The target is a ubiquitin-like domain-containing protein from Nosematidae, and the starting binder is a nanobody of 125 residues.

Target sequence: MGDNSKINDQEKITLKIQDQDGSTLEFKVKKNVTFRKILKTFADNVHKNPNELRLTFNGKVLGLDETPDLRNMEDGDELEVFALQVGGSYIKYFFYLFFMIDFFHKTR

Starting design: QVQLQESGGGLVQAGGSLRLSCAASGGTLGTYSMGWFRQAPGKEREFVAASDPDGDITYYADSVRGRFTISRDNAKNTVYLEMNSLKPEDTAVYYCAAVLGEPSSMSAPSSYDFWGQGTQVTVSS

Structure prediction before any mutation:
């Protein structure tokens, strides 16, 4: 009864990662590695701050603590990187100003 | 200070295979990112392949993707470059490089602090 053959080293898949600037990189990653590490590796190689970026797959944002295994990714899958929009904070600031101006006019 | 020595270079016919080794001393490779670079006569040194310290992520130049494989054996303190389907344009001196932890860019030579002396690979048609 044979049992202890060497484990085949087929555990990595190739992910194609493209950002909005047209950079496309291909990494071979273990299927249990986090998207946080994958995103950091991509961001470092294109000289961007990973904290300002998000990874998406099929239009859905990937959780940074998730893995390719969890998402059932396959060899050759394509991911996209989008800049994290800080405009939410900026829009919130404008929204407060707009609300205060509107409130002020109504009470007068 | 880690010291690196490449070996396994030589003359091989096109379509052939060759495995390069990079032995390290004076440091433990399991904490280093490792890269392979090459330089052909009259050309600048170019990126070939890189691996993070754990081997979780590997990255390859487009020109070698699918033909070359970087691997490591941390027990032997050695990193390898397995080269298959060799072409004459793969002819170059191949260099092993290391940096502690993770480089700012896996493909940039300036991200690596330690370098070997190189081993010649010549692919004849």
């Amino acid at each position: 009864m044979g049992d202890n053959s060497k484990i085949n080293d087929q555990e990595k898949i190739t992910l194609k990662i493209q950002d909005q600037d047209g950079s496309t990189l291909e990494f071979k990653v273990k299927k249990n590695v986090t998207f946080r590490k994958i995103l950091k590796t991509f961001a470092d190689n294109v000289h961007k701050n990973p904290n300002e970026l998000r990874l998406t797959f099929n239009g859905k944002v990937l959780g940074l603590d998730e893995t390719p295994d969890l998402r059932n990714m396959e060899d050759g899958d394509e991911l996209e990187v989008f800049a994290l929009q800080v405009g939410g904070s900026y829009i919130k600031y404008f929204f407060y100003l707009f609300f205060m101006i509107d409130f002020f006019h109504k009470t007068r | 200070q880690v010291q690196l020595q490449e070996s396994g270079g030589g003359l091989v016919q096109a379509g052939g295979s060759l495995r390069l080794s990079c032995a390290a001393s004076g440091g433990t490779l399991g904490t280093y990112s490792m890269g392979w670079f090459r330089q052909a006569p009259g050309k600048e040194r170019e990126f070939v392949a890189a691996s993070d310290p754990d081997g979780d992520i590997t990255y390859y130049a487009d020109s070698v993707r699918g033909r070359f494989t970087i691997s490591r054996d941390n027990a032997k303190n050695t990193v390898y470059l397995e080269m298959n389907s060799l072409k004459p344009e793969d002819t170059a001196v191949y260099y092993c490089a290391a940096v502690l932890g993770e480089p700012s860019s896996m493909s940039a030579p300036s991200s690596y602090d330690f370098w070997g002396q190189g081993t010649q690979v010549t692919v004849s048609s």

Residues are numbered sequentially along each chain, without an antibody numbering scheme. The nanobody lays CDR2 along a target strand, where binder T58 and D56 pair their backbones with target K28 and K30. Binder I57 sits between that strand and a helix, while D52, D54 and D56 form salt bridges with the helix's K37. From the framework, Y60 rests on target K28 and R65 pairs with target E26. In CDR3, M106 meets target N45.

All structures and binding effects here are computed rather than measured. Each mutant is built from and compared with the reference, the best design so far.

## Mutant 1: D54M

Binder D54, in CDR2, forms a salt bridge with target K37. Methionine here is expected to weaken binding, and the reference stands. M54 has only a backbone hydrogen bond to target K30. Binder I57 gains contact with target V33, while Y59 loses target E26. The missing charge pair is the likely cost.

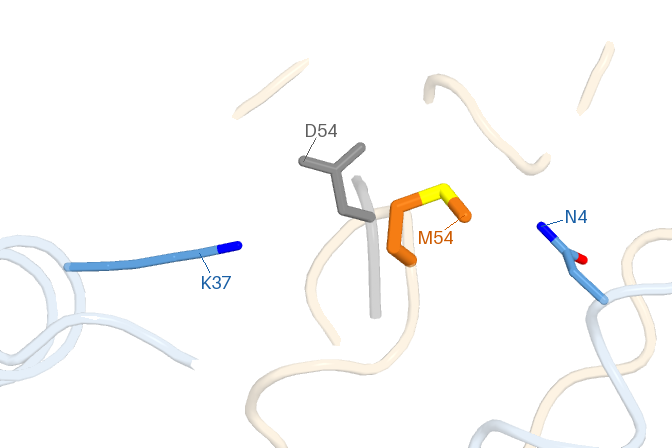
D54M near target N4 and K37, with the old side chain gray, the new one orange and target residues blue. In every panel, a dashed line is a polar contact in that particular model; some don't hold up in repeat predictions, and the text doesn't count them.

## Mutant 2: G55R

Binder G55, also in CDR2, hydrogen-bonds through its backbone to target K12. With arginine, predicted binding deteriorates sharply, and the mutation is dropped. The hydrogen bond survives, and binder D56 even gains packing against target K37, so the contacts do not explain the result. Arginine may strain the turn or be repelled by nearby target lysines.

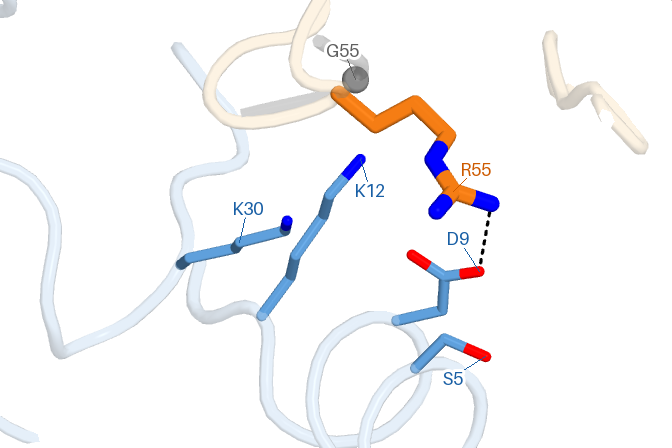
G55R with target S5, D9, K12 and K30.

## Mutant 3: S104Y

In CDR3, binder S104 only grazes target D44 and N45. The S104Y variant is predicted to bind about as well as the reference, and serine stays. Tyrosine brushes the same residues and target H47, apparently finding no surface against which to bury its ring.

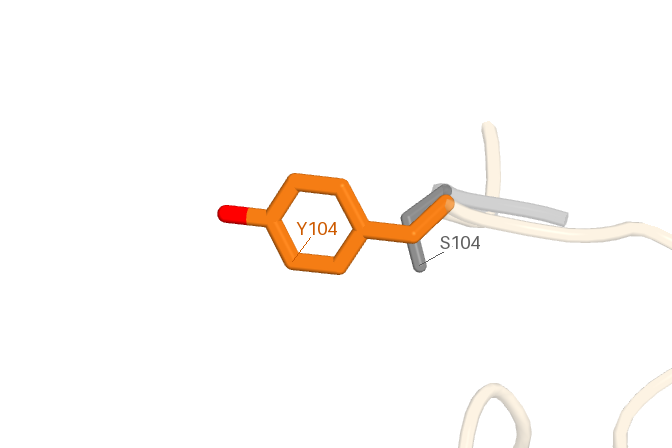
S104Y, with no target residue close enough to be drawn.

## Mutant 4: S105T

The next CDR3 residue, S105, lies lightly against target N45 and H47. S105T is expected to strengthen binding and becomes the reference. Threonine adds only a faint contact with target D44, too little for a clear explanation. It keeps the hydroxyl, and its branched side chain may steady the loop.

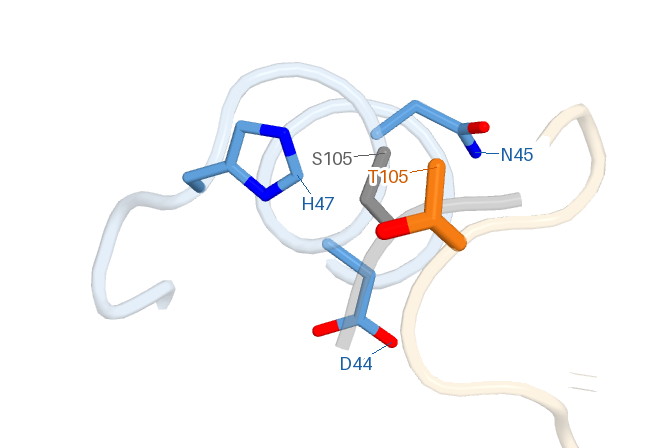
S105T beside target D44, N45 and H47.

## Mutant 5: D56K

Binder D56 pairs its backbone with target K30, forms salt bridges with K30 and K37, and rests on V33. Predicted binding falls steeply with lysine, which is discarded. The mutant cannot be placed reliably on the target. Reversing the charge probably turns attraction to the target's lysines into repulsion.

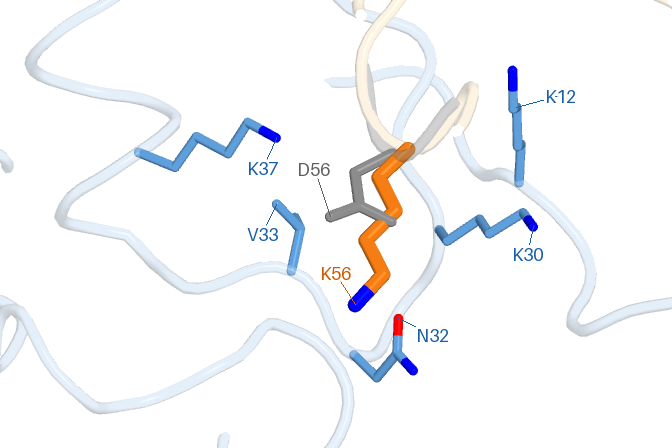
D56K among target K12, K30, N32, V33 and K37.

## Mutant 6: D54N

Asparagine resembles binder D54, the partner of target K37, in shape but is neutral. The D54N variant is predicted to be less able to bind and is set aside. N54 loses the salt bridge and merely skims target K30. Together with D54M, this suggests that the charge itself matters.

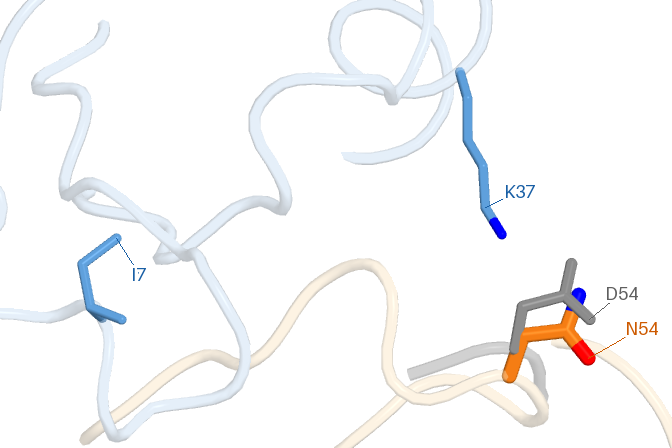
D54N with target I7 and K37.

## Mutant 7: Y59M and T105Y

Binder Y59, at the end of CDR2, lies against target L25 and F27, while T105 grazes target D44, N45 and H47. The pair of mutations is expected to weaken binding greatly, and neither is kept. No dependable pose emerges. Losing a ring at 59 or crowding position 105 could be responsible, but the effects cannot be separated.

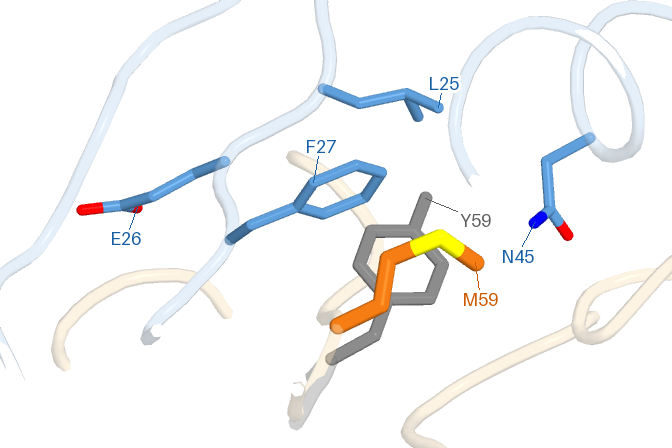
Y59M with target L25, E26, F27 and N45.

## Mutant 8: T105M

Here binder T105, in light contact with target D44, N45 and H47, changes alone. Relative to the reference, predicted binding deteriorates, so threonine remains. Methionine actually packs more closely against N45 and H47, showing that added contact need not help. This polar edge may prefer a compact side chain with a hydroxyl.

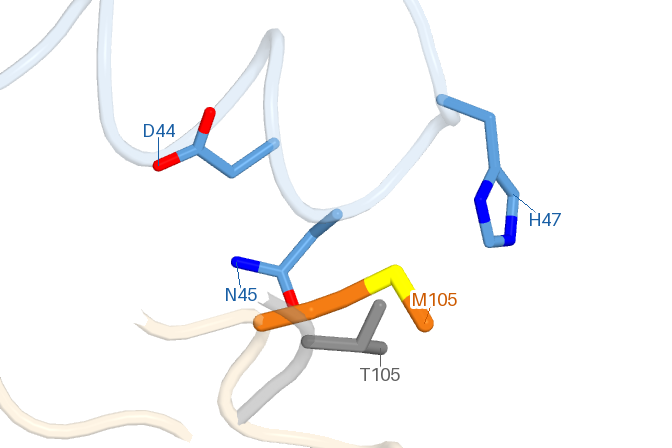
T105M beside target D44, N45 and H47.

## Mutant 9: T58K

Binder T58 pairs with target K28 through the backbone. The T58K variant is predicted to be far less able to bind and is dropped. Its position on the target becomes uncertain. Although lysine can make the same backbone bonds, its long, positive side chain probably sits poorly near target K12 and K28.

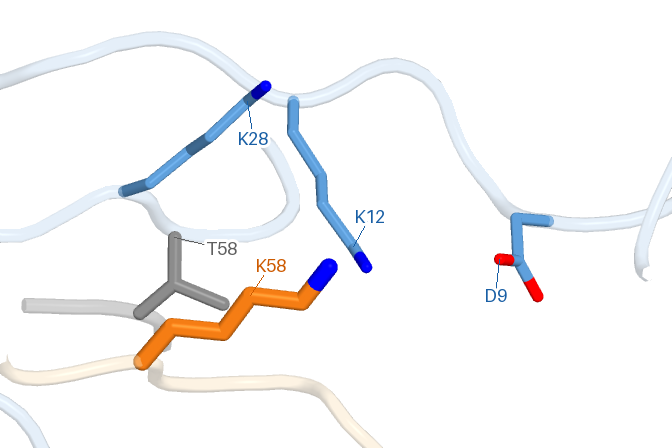
T58K with target D9, K12 and K28.

## Mutant 10: Y59P

Proline replaces the binder tyrosine that covers target L25 and F27. Binding is expected to weaken severely, and the reference is unchanged. The model finds no convincing arrangement for the complex. Proline removes the aromatic ring and restricts the backbone, plausibly distorting the neighboring strand pairing.

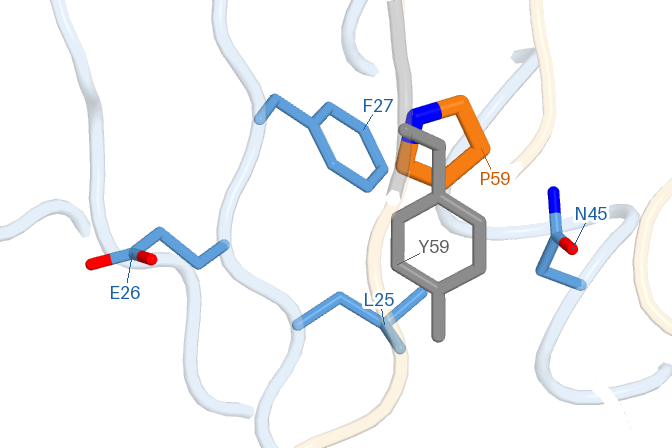
Y59P with target L25, E26, F27 and N45.

## Mutant 11: I57V

Binder I57 nestles among target F27, V29, K37, I38 and T41. With valine, predicted binding deteriorates sharply, so isoleucine stays. Although only one carbon is removed, the mutant has no well-defined pose. The largely hydrophobic pocket seems to need the full reach of isoleucine.

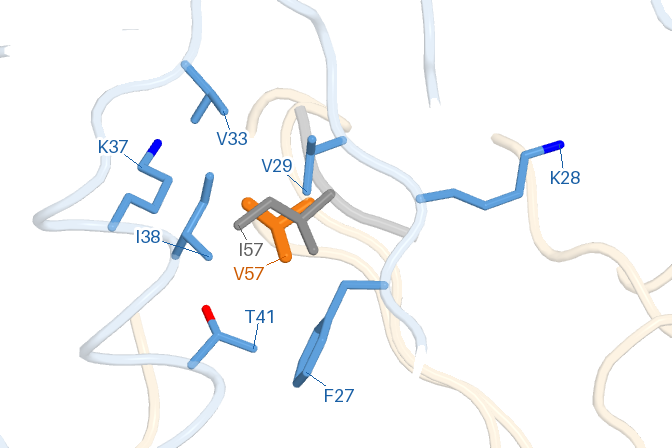
I57V amid target F27, K28, V29, V33, K37, I38 and T41.

## Mutant 12: S104G

Binder S104, at the fringe of target D44 and N45, now loses its side chain. The S104G variant is predicted to be better able to bind and becomes the reference, with T105 retained. Local contacts remain faint, but binder D54 gains a backbone hydrogen bond to target K30. A small adjustment of the loop or pose may be responsible.

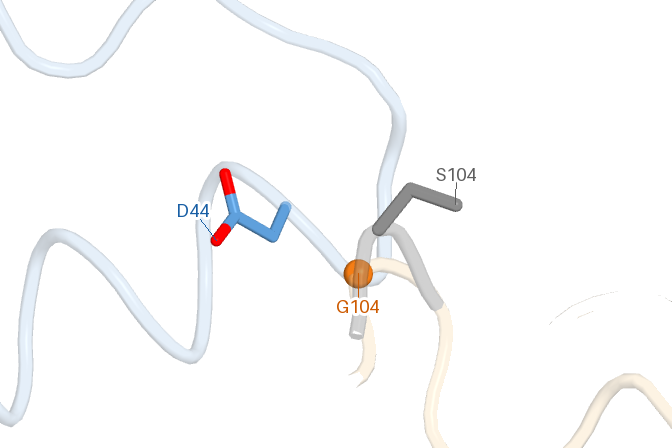
S104G near target D44.

## Mutant 13: I57G

Glycine removes the whole binder side chain that lies between target F27, V29, K37, I38 and T41. This is expected to weaken binding greatly and is not adopted. As with valine, no trustworthy pose results, consistent with a pocket that must be filled.

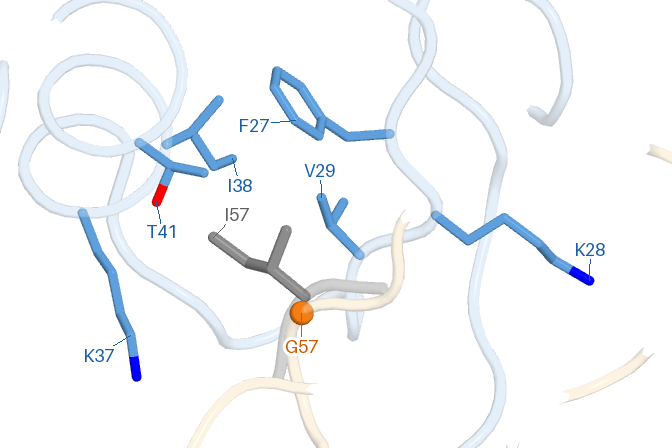
I57G laid onto the earlier design's pose, with target F27, K28, V29, K37, I38 and T41.

## Mutant 14: G104R

Binder G104 scarcely reaches target D44 and N45. With arginine, predicted binding is essentially unchanged, and glycine is retained. R104 packs against target H47, while binder D54 loses its backbone bond to target K30. These changes may offset each other. Since tyrosine also matched serine, size alone does not appear to govern this position.

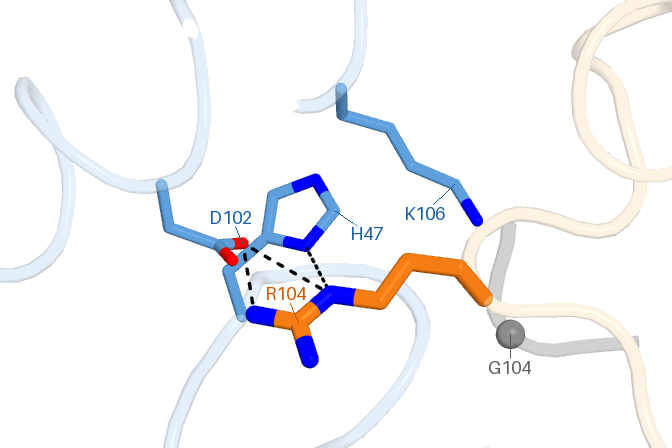
G104R with target H47, D102 and K106, the old binder laid onto the new pose.

## Mutant 15: D52S

Binder D52 is another CDR2 aspartate paired with target K37. The D52S variant is predicted to bind less well and is discarded. The shorter, neutral serine makes no lasting contact with the target. The neighboring aspartates apparently cannot make up for the lost salt bridge.

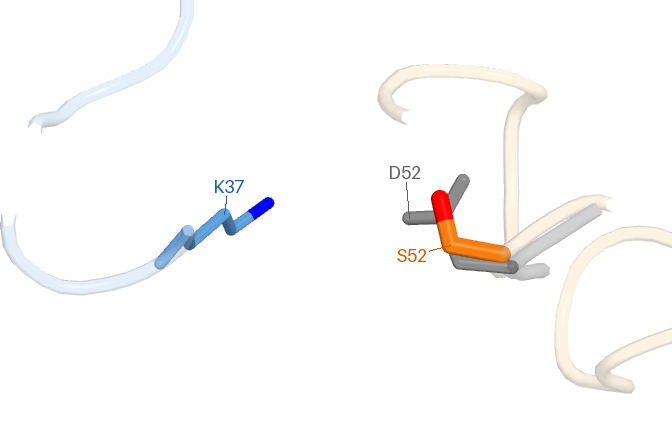
D52S with target K37.

## Mutant 16: T58Q and Y59L

Binder T58 pairs with the backbone of target K28, and Y59 covers target L25, E26 and F27. Together these mutations are expected to weaken binding, and both are dropped. Q58 keeps the pairing and packs on K28, while L59 touches target L25, F27 and N45. Binder Y60 shifts from target K28 to E26, gaining backbone hydrogen bonding, and I57 reaches target V33. However, the salt bridges from binder D54 to target K37 and binder R65 to target E26 disappear. These losses may outweigh the gains, though neither mutation can be singled out.

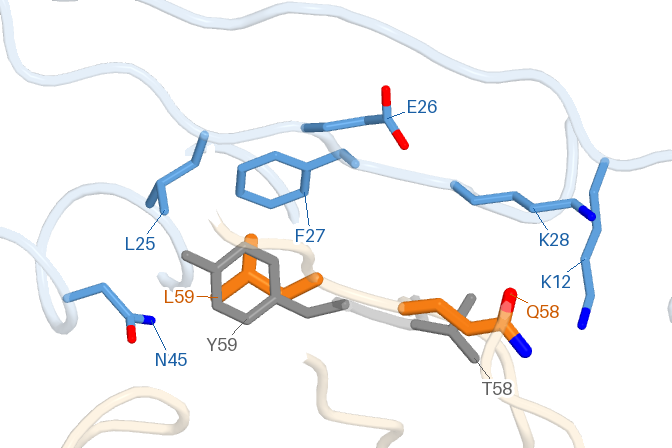
T58Q and Y59L with target K12, L25, E26, F27, K28 and N45.

## Mutant 17: T58S and E102G

Alongside T58, the backbone partner of target K28, this mutant changes binder E102, a CDR3 residue that grazes target K37. Predicted binding improves, and both mutations enter the reference. S58 preserves the pairing and adds a hydrogen bond to target K12. G102 makes no persistent contact, and binder D54 loses its backbone bond to target K30. The new hydrogen bond could help, as could a freer CDR3, but neither mutation is tested alone.

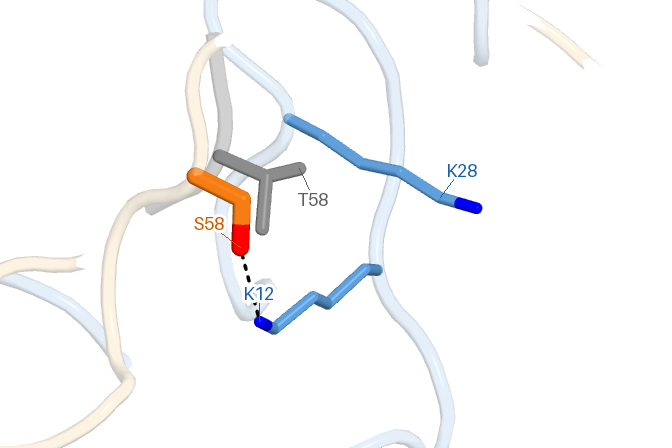
T58S with target K12 and K28.

## Mutant 18: Y59V

Valine replaces binder Y59, whose ring spans target L25, E26 and F27. The Y59V variant is predicted to be much less able to bind, and tyrosine stays. V59 reaches only F27, suggesting that a short hydrophobic side chain covers too little of the strand.

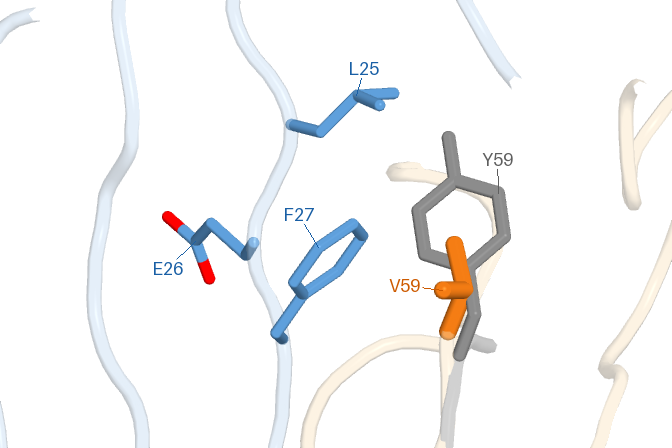
Y59V with target L25, E26 and F27.

## The resulting design

The best design is mutant 17, which carries T58S, E102G, S104G and S105T.

Final sequence: QVQLQESGGGLVQAGGSLRLSCAASGGTLGTYSMGWFRQAPGKEREFVAASDPDGDISYYADSVRGRFTISRDNAKNTVYLEMNSLKPEDTAVYYCAAVLGGPGTMSAPSSYDFWGQGTQVTVSS

It is predicted to bind far better than the starting design, and its interface is modelled with confidence. The original CDR2 anchors remain, joined by hydrogen bonds from binder S58 to target K12 and from binder T105 to target H47. Framework T69 also rests on target D9.

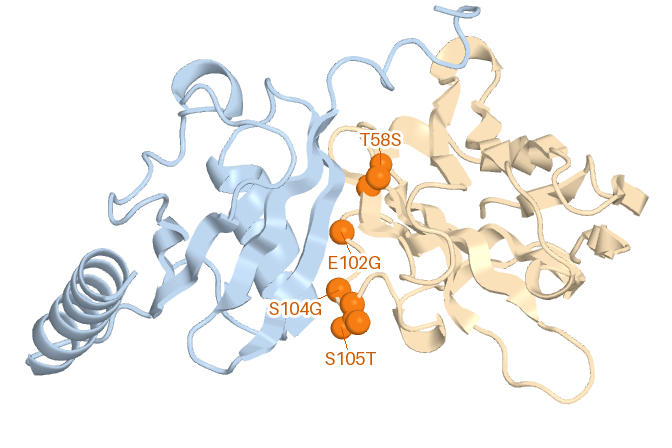
The final complex, with the target pale blue, the binder pale orange and side chains that differ from the start as orange spheres.

## What this target wants

The predictions favor a binder whose CDR2 pairs with the target backbone at K28 and K30 and answers the target's lysines with negative charge. That means aspartates at binder positions 52, 54 and 56, gathered around target K37. They also favor isoleucine at 57, filling the pocket between strand and helix, and tyrosine at 59, covering target L25 to F27. Glycine suits 55, and a small hydroxyl side chain suits 58, although serine there is tested only alongside glycine at 102.

At the CDR3 edge, the predictions prefer threonine at 105, with glycine or arginine faring similarly at 104. They argue against positive charge at 55, 56 or 58, neutralizing the aspartates, shrinking 57, valine or proline at 59, and a long hydrophobic side chain at 105.